User: The target is a polyketide cyclase from Typhavirus.

Target sequence: MTTDNEIKGTFDAPGTTIWATIRADQLVPGDNMALITEWGRMVVEEAYLVTRRNRVLVIGELTDHHAAGQRDYVSVKADDQVGIFYTITEGNGWSREAPGEWTYSDAWGVLALVTGGTTGTSWEYRVVDPDHPGGNPLATGLHARLPEAQRAVMSALEQLKANRQDRS

Starting minibinder: MSLSDDKFAKLLDLLESTSDPEERKEIIKEIKEQLEESLENGEISAEVFLDIMDIVEEIKKKQ

Predicted starting complex, target first:
């Protein structure tokens, strides 16, 4: 079983399914979650933390299941580990350099890096300062999920692009 | 909350009094649909949702 946010599985193939283990209280809409008591998956539509009961009420659409397409619910302890799945498509600027190491590049070079710890810690993104590539990043942050870190890179690059246009 | 309590009490009573497996499945489906609607509309909390489903599970164990 993988640790929190660590990527395990086949890399570099288009359409490759990658899965991670996260705490249930970190589930968000859009997550593709492995069901706990039966075979199948659920695309999370809503996740409600019920603090008094230490549980998360998850509502979503069943997939890879005999009742696929139906909306259902699961309840899970908030601090239990749950499996989530996502598909990484090589291209569109993203490349996997190693387990836990991703780059975003254009024709001119690497624009950003996203790295994950081997112990299942957070994913760190760093937007490269082209004037100081080994120095302080132009933007950085920590996220529980690889796609969150990737989206943060894209948002930061868009903001930096907008700032340059405003100065022009 | 009293209107929500009344309708769920009736559905839970119906479930408890029904022995046919296919009818029980339809009643449980109706309970889930009503719970989802009530939660979405803000008429119940997620905690009440779970409380009612705990009762459904207890009824299933008795059958």
């Amino acid at each position: 079983m993988t640790t929190d946010n660590e990527i395990k599985g086949t890399f570099d193939a288009p359409g490759t399914t990658i899965w991670a283990t996260i705490r249930a209280d970190q589930l968000v809409p859009g997550d593709n979650m492995a069901l706990i008591t039966e075979w199948g998956r659920m695309v999370v539509e809503e996740a409600y933390l019920v603090t008094r009961r230490n549980r998360v009420l998850v509502i979503g659409e069943l997939t890879d299941h005999h009742a696929a397409g139906q909306r259902d619910y699961v309840s899970v302890k908030a601090d239990d580990q749950v499996g989530i799945f996502y598909t990484i498509t090589e291209g569109n600027g993203w490349s996997r350099e190693a387990p836990g190491e991703w780059t975003y590049s254009d024709a001119w070079g690497v624009l950003a890096l996203v790295t994950g710890g081997t112990t299942g810690t957070s994913w760190e993104y760093r937007v490269v300062d082209p004037d100081h590539p080994g120095g302080n990043p132009l933007a950085t942050g920590l996220h529980a999920r690889l796609p969150e870190a990737q989206r943060a890179v894209m948002s930061a690059l868009e903001q930096l692009k907008a700032n340059r246009q405003d100065r022009s | 909350m009293s209107l929500s309590d009344d309708k769920f009490a009736k559905l839970l009573d119906l479930l408890e009094s029904t022995s046919d497996p296919e009818e029980r499945k339809e009643i449980i489906k109706e309970i889930k649909e009503q719970l989802e609607e009530s939660l979405e509309n803000g008429e119940i909390s997620a905690e009440v949702f779970l409380d009612i489903m705990d009762i459904v599970e207890e009824i299933k164990k008795k059958q």

All structures and binding outcomes here are computed, not measured.

Tell me what the binder replacements S4V and E36F do to affinity.

Model: They raise predicted affinity greatly, and this becomes the working design. In helix 2, E36 forms a salt bridge with target R71, whereas F36 lies against target I59, R71 and D72. Position 4 has no steady contact, so the gain probably comes from the ring covering nonpolar surface.

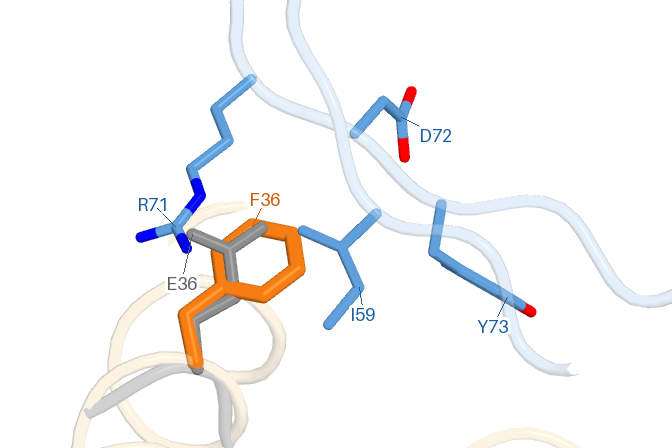
E36F near target I59, R71, D72 and Y73, with the old side chain overlaid in gray, the new one orange and target residues blue. Throughout, dashed lines are the polar contacts of just the one model drawn; the discussion ignores those that don't recur across predictions.

User: Characterise the binding outcome of F36I with L39V.

Model: Predicted binding is essentially unchanged, so the working design stays. I36 meets the same target residues as the ring, and V39, like leucine, rests on target Y48. Smaller hydrophobic side chains seem adequate here.

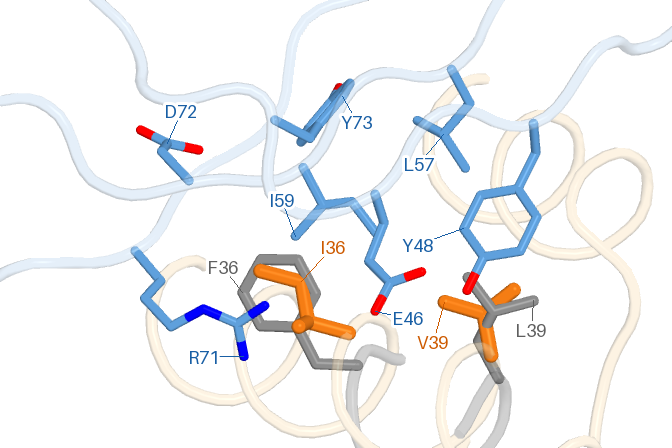
F36I and L39V beside target Y48, I59, R71 and D72.

User: Do E40R and E47Q weaken or strengthen binding?

Model: They strengthen it in the prediction, and both are kept. E40 only grazes target T119, while R40 pairs with target E46, plausibly outweighing the like charge of target R71 nearby. In helix 3, Q47 retains contact with target V50 and shifts from R52 to R53.

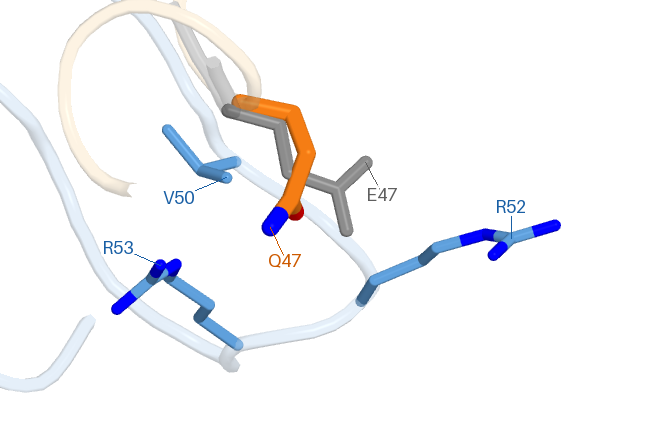
E47Q with target V50, R52 and R53.

User: Will F36E, S45T and Q47E let the binder engage more strongly?

Model: No, it is expected to bind far less strongly. E36 and E47 form salt bridges with target R71 and R52 respectively, and loop position 45 has no stable contact. Those charge pairs apparently cannot make up for losing the hydrophobic ring.

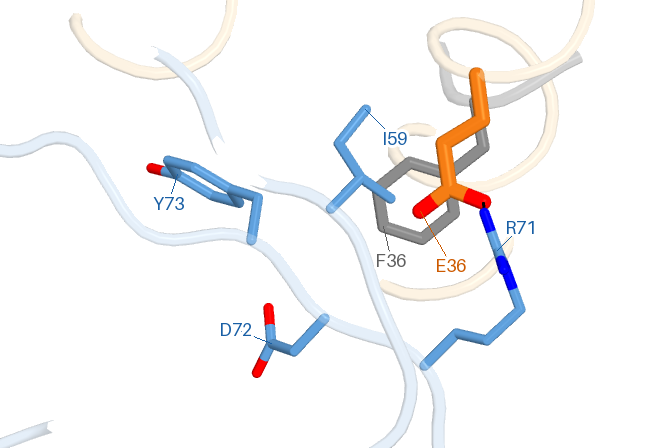
F36E beside target I59, R71 and D72.

User: Is the K32D, R40Y, D54W variant stronger or weaker than the working design?

Model: Far weaker by prediction, with no reliable placement on the target. The old side chains form salt bridges with target D72, E46 and R53 respectively. All three are removed, and D32 may also repel target D72.

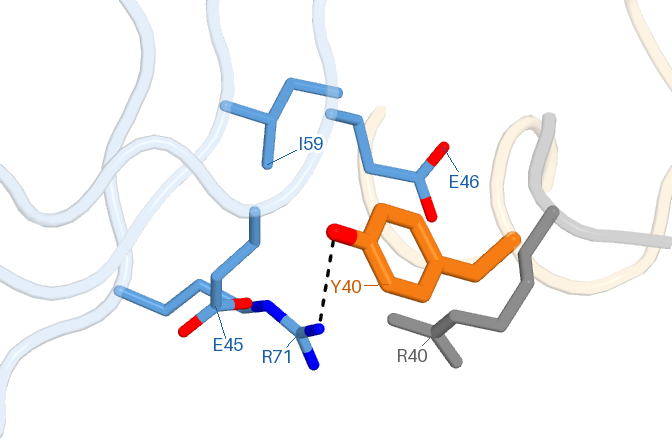
R40Y near target E45, E46, I59 and R71.

User: Tell me what K32R with F49L does to affinity.

Model: It lowers computed affinity sharply. R32 preserves the bridge to target D72 and adds contact with Y73. In helix 3, however, F49 spans target L57, I59 and Y73, while leucine reaches only L57. That reduced coverage is the likelier cause.

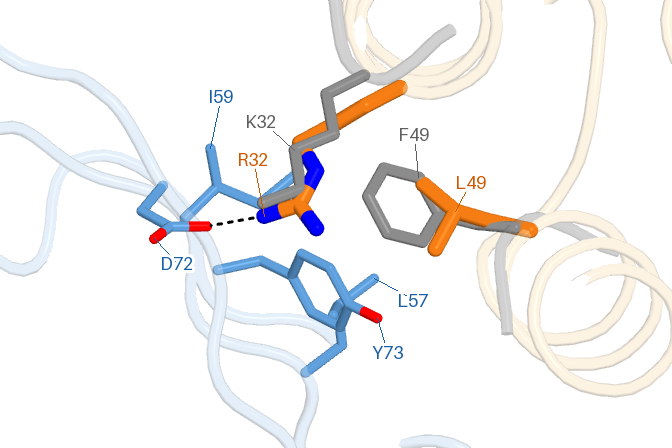
F49L and K32R with target L57, I59, D72 and Y73.

User: Characterise the outcome of R40M with A46G.

Model: Predicted binding is impaired. M40 lies against target I59 and R71 but gives up the bridge to E46. G46 loses the methyl group that alanine rests on target Y48. This step cannot separate the two losses.

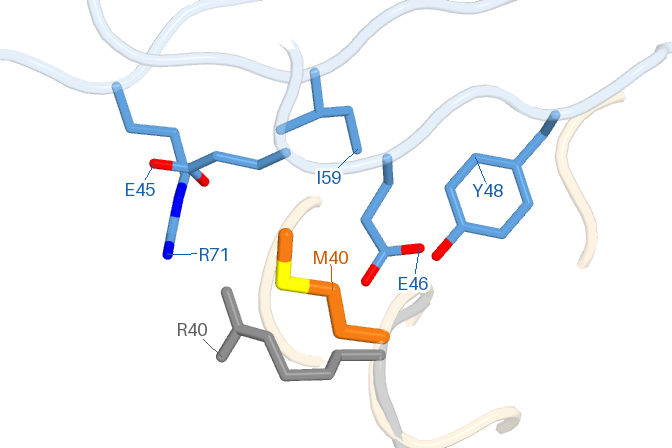
R40M near target E46, I59 and R71.

User: Do Q34V and I55T weaken or strengthen binding?

Model: Neither; modelled binding holds steady, and they are not kept. These positions, in helices 2 and 3, make no lasting target contact before or after.

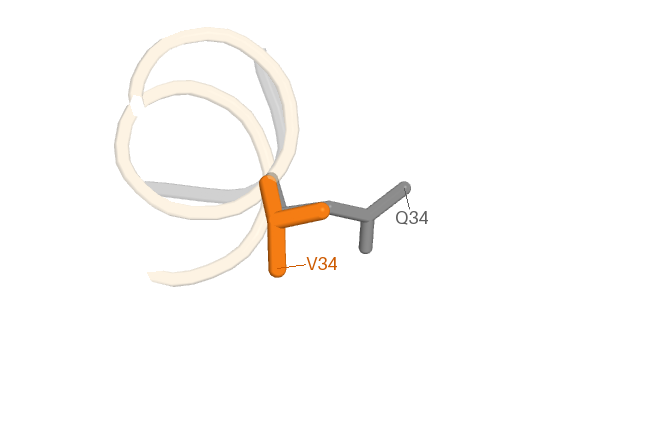
Q34V, with no target residue close enough to draw.

User: Will Q47W and F49V make the binder engage more strongly?

Model: No, far less strongly, according to the prediction. W47 trades target V50 and R53 for R52, and V49 keeps only target L57. Binder F36 and L50 pick up contacts, but shrinking position 49 again seems costly.

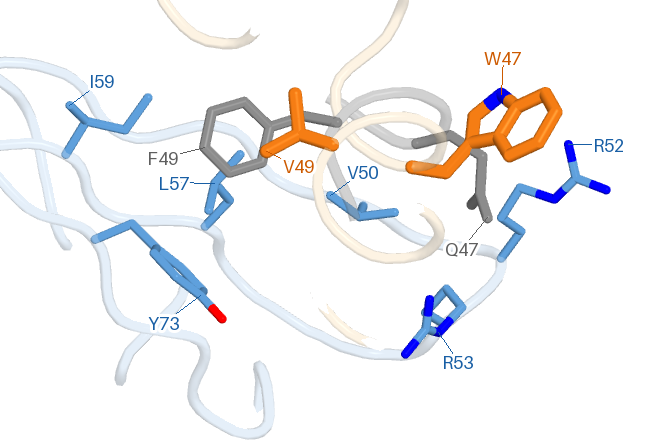
Q47W and F49V with target V50, R52, R53, L57, I59 and Y73.

User: Is the S17Q, Q47E variant stronger or weaker than the working design?

Model: Neither; it is predicted to be about on par and is not adopted. Position 17 has no steady contact. E47 stays on target V50 and exchanges R53 contact for a bridge to R52. This tolerance suggests F36E caused the earlier drop involving Q47E.

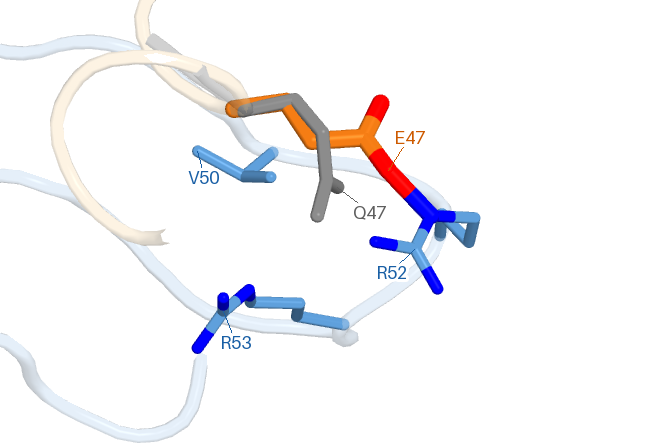
Q47E beside target V50, R52 and R53.

User: Tell me what L39E, D51E and M53Q do to affinity.

Model: They lower predicted affinity greatly, leaving the bound arrangement uncertain. L39 and M53 ordinarily cover target Y48 and Y73, and polar replacements probably suit those rings poorly. D51E keeps its charge but lengthens a side chain paired with target R53.

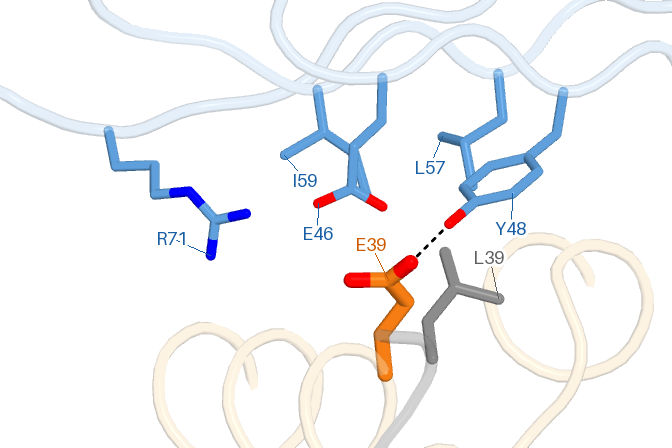
L39E near target E46, Y48 and I59.

User: Characterise the outcome of R40K, F49Q and L50M.

Model: Computed binding is severely impaired, with no trustworthy structure for reading new contacts. K40 stays positive, and M50 stays hydrophobic where leucine meets target V50 and R53. Polar glutamine replacing the F49 ring is therefore the main suspect, though it is not isolated.

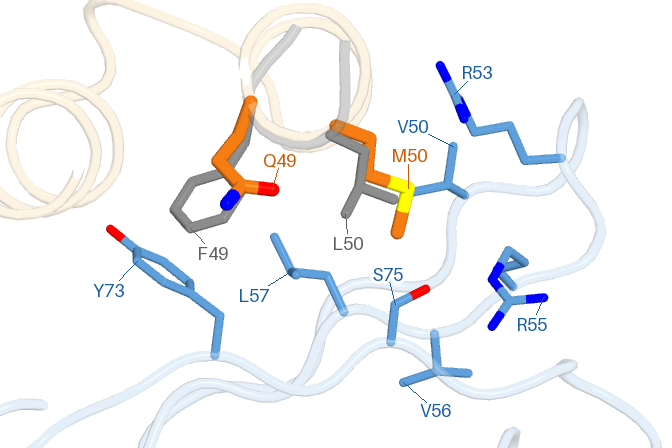
L50M and F49Q near target V50, R53, L57 and Y73.

User: Does F36W with F49L weaken or strengthen binding?

Model: It weakens predicted binding substantially. W36 maintains contact with target I59, R71 and D72, while L49 again loses target I59 and Y73. Two large drops sharing F49L point toward that replacement.

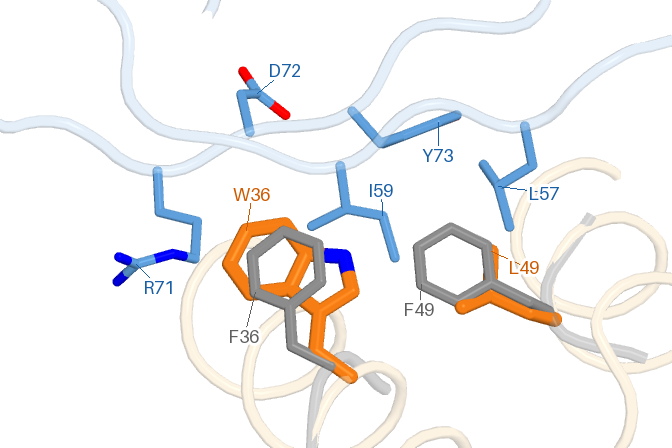
F36W and F49L with target L57, I59, R71, D72 and Y73.

User: Will F49E, L50F and D54E let the binder engage more strongly?

Model: No, expected binding is far weaker, and the binder finds no convincing position. F49E presumably puts charge against a hydrophobic patch. Extra bulk at 50 and a longer acid at 54 could also disturb contacts with target R53.

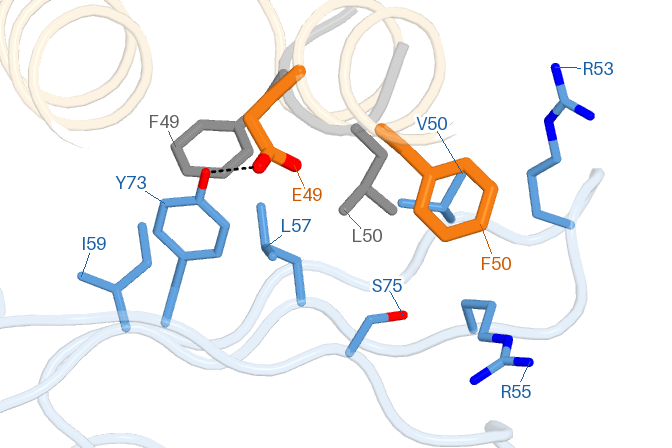
L50F and F49E near target V50, R53, L57, I59 and Y73.

User: Is the F36Y, L50I variant a stronger or weaker binder than the working design?

Model: Weaker, as modelled. Y36 adds a hydroxyl and loses contact with target R71. I50 keeps target V50 but leaves R53 for R55 and L57, and binder D54 also switches to target R55. Either rearrangement could be responsible.

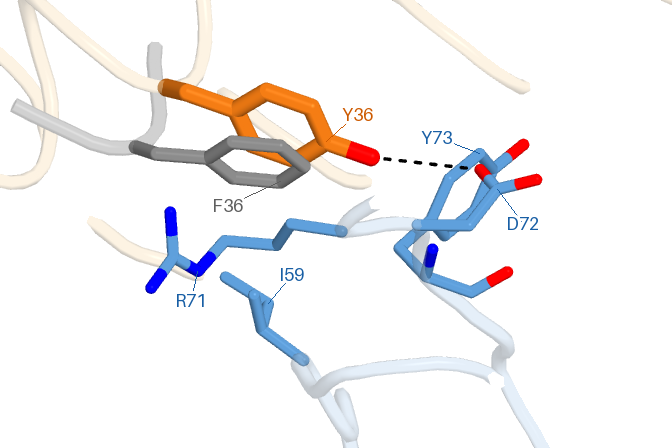
F36Y beside target I59, R71 and D72.

User: Tell me what L39I, A46G and V48D do to affinity.

Model: They raise predicted affinity, and all three join the working design. I39 remains on target Y48, G46 leaves that ring and only brushes target V50 and L57, and binder position 48 has no steady contact either way. These contacts do not explain the gain.

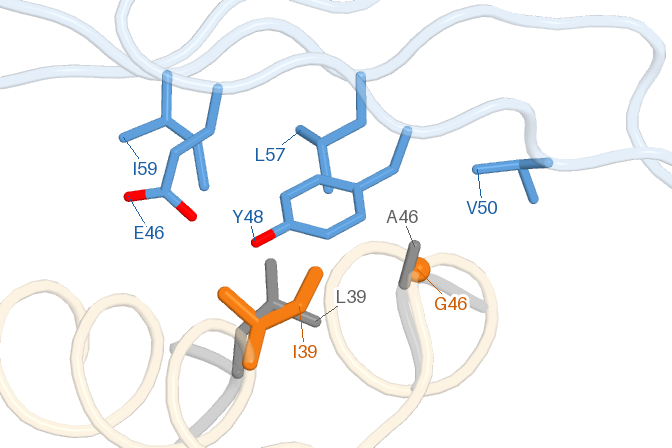
L39I and A46G with target Y48, V50 and L57.

User: Characterise the outcome of D5E with K61R.

Model: Predicted binding is about the same, so neither is kept. Both preserve charge at positions in helices 1 and 3 that lack persistent target contact.

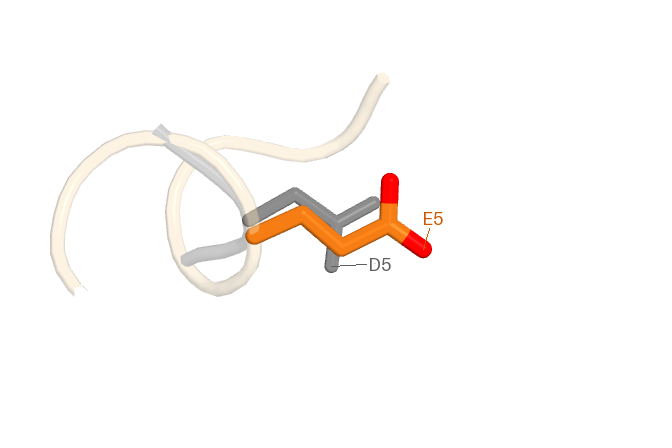
D5E, with no target residue near enough to show.

User: Do K10M, E37K and I52V weaken or strengthen binding?

Model: Neither; computed binding stays level and the working design stands. None engages the target steadily, before or after, which may be why even the charge reversal at 37 is tolerated.

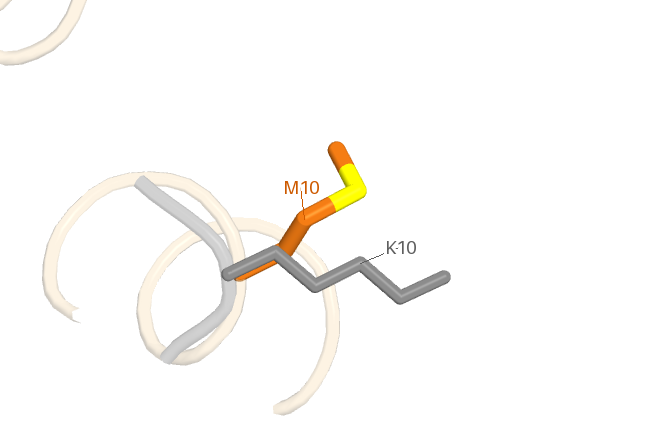
K10M, with no target residue within drawing range.

User: Will F36R and G46T let the binder engage more strongly?

Model: No, far less strongly in the prediction. R36 gains bridges to target E45 and E46 but leaves D72 and puts positive charge beside R71. T46 adds contact with target Y48 and L57. Repulsion, loss of the ring or crowding at binder position 46 may outweigh the additions.

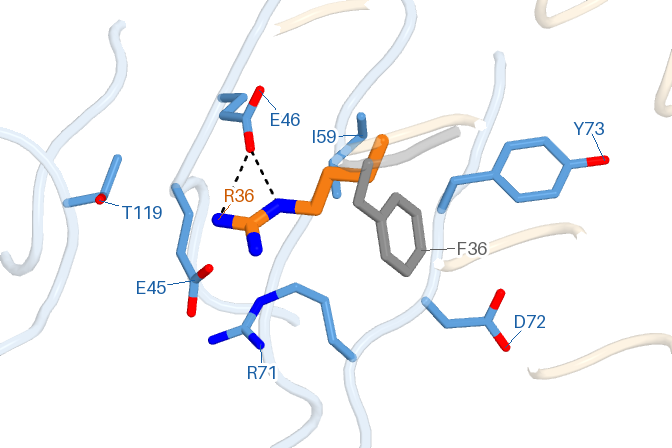
F36R near target E45, E46, I59 and R71.

User: Which design is best overall?

Model: The one carrying S4V, E36F, L39I, E40R, A46G, E47Q and V48D. It is predicted to bind far better than the start, with a confidently modelled interface.

Final sequence: MSLVDDKFAKLLDLLESTSDPEERKEIIKEIKEQLFESIRNGEISGQDFLDIMDIVEEIKKKQ

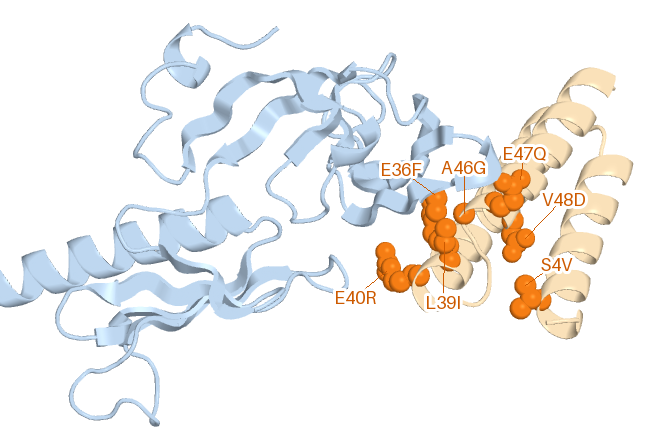
The final complex, with the target pale blue, the binder pale orange and side chains that differ from the start as orange spheres.

User: What does this target want from a binder?

Model: The predictions favor hydrophobic side chains from helices 2 and 3 covering the target's strands. Binder F49 spans target L57, I59 and Y73, and every variant replacing it fares far worse, though always alongside other replacements. Position 36 suits phenylalanine or isoleucine against target I59, R71 and D72. An aliphatic residue at 39 covers target Y48, L50 meets target V50 and R53, and M53 rests on target Y73.

Around that core, they favor complementary charges: binder K32 with target D72, R40 with target E46, and D51 and D54 with target R53. Position 47 accepts glutamine or glutamate, and 46 accommodates alanine or glycine.

They argue against charge at 36, smaller or polar residues at 49, making 39 and 53 polar together, and stripping away the surrounding salt bridges. Extra charge pairs appear to be no substitute for the hydrophobic core.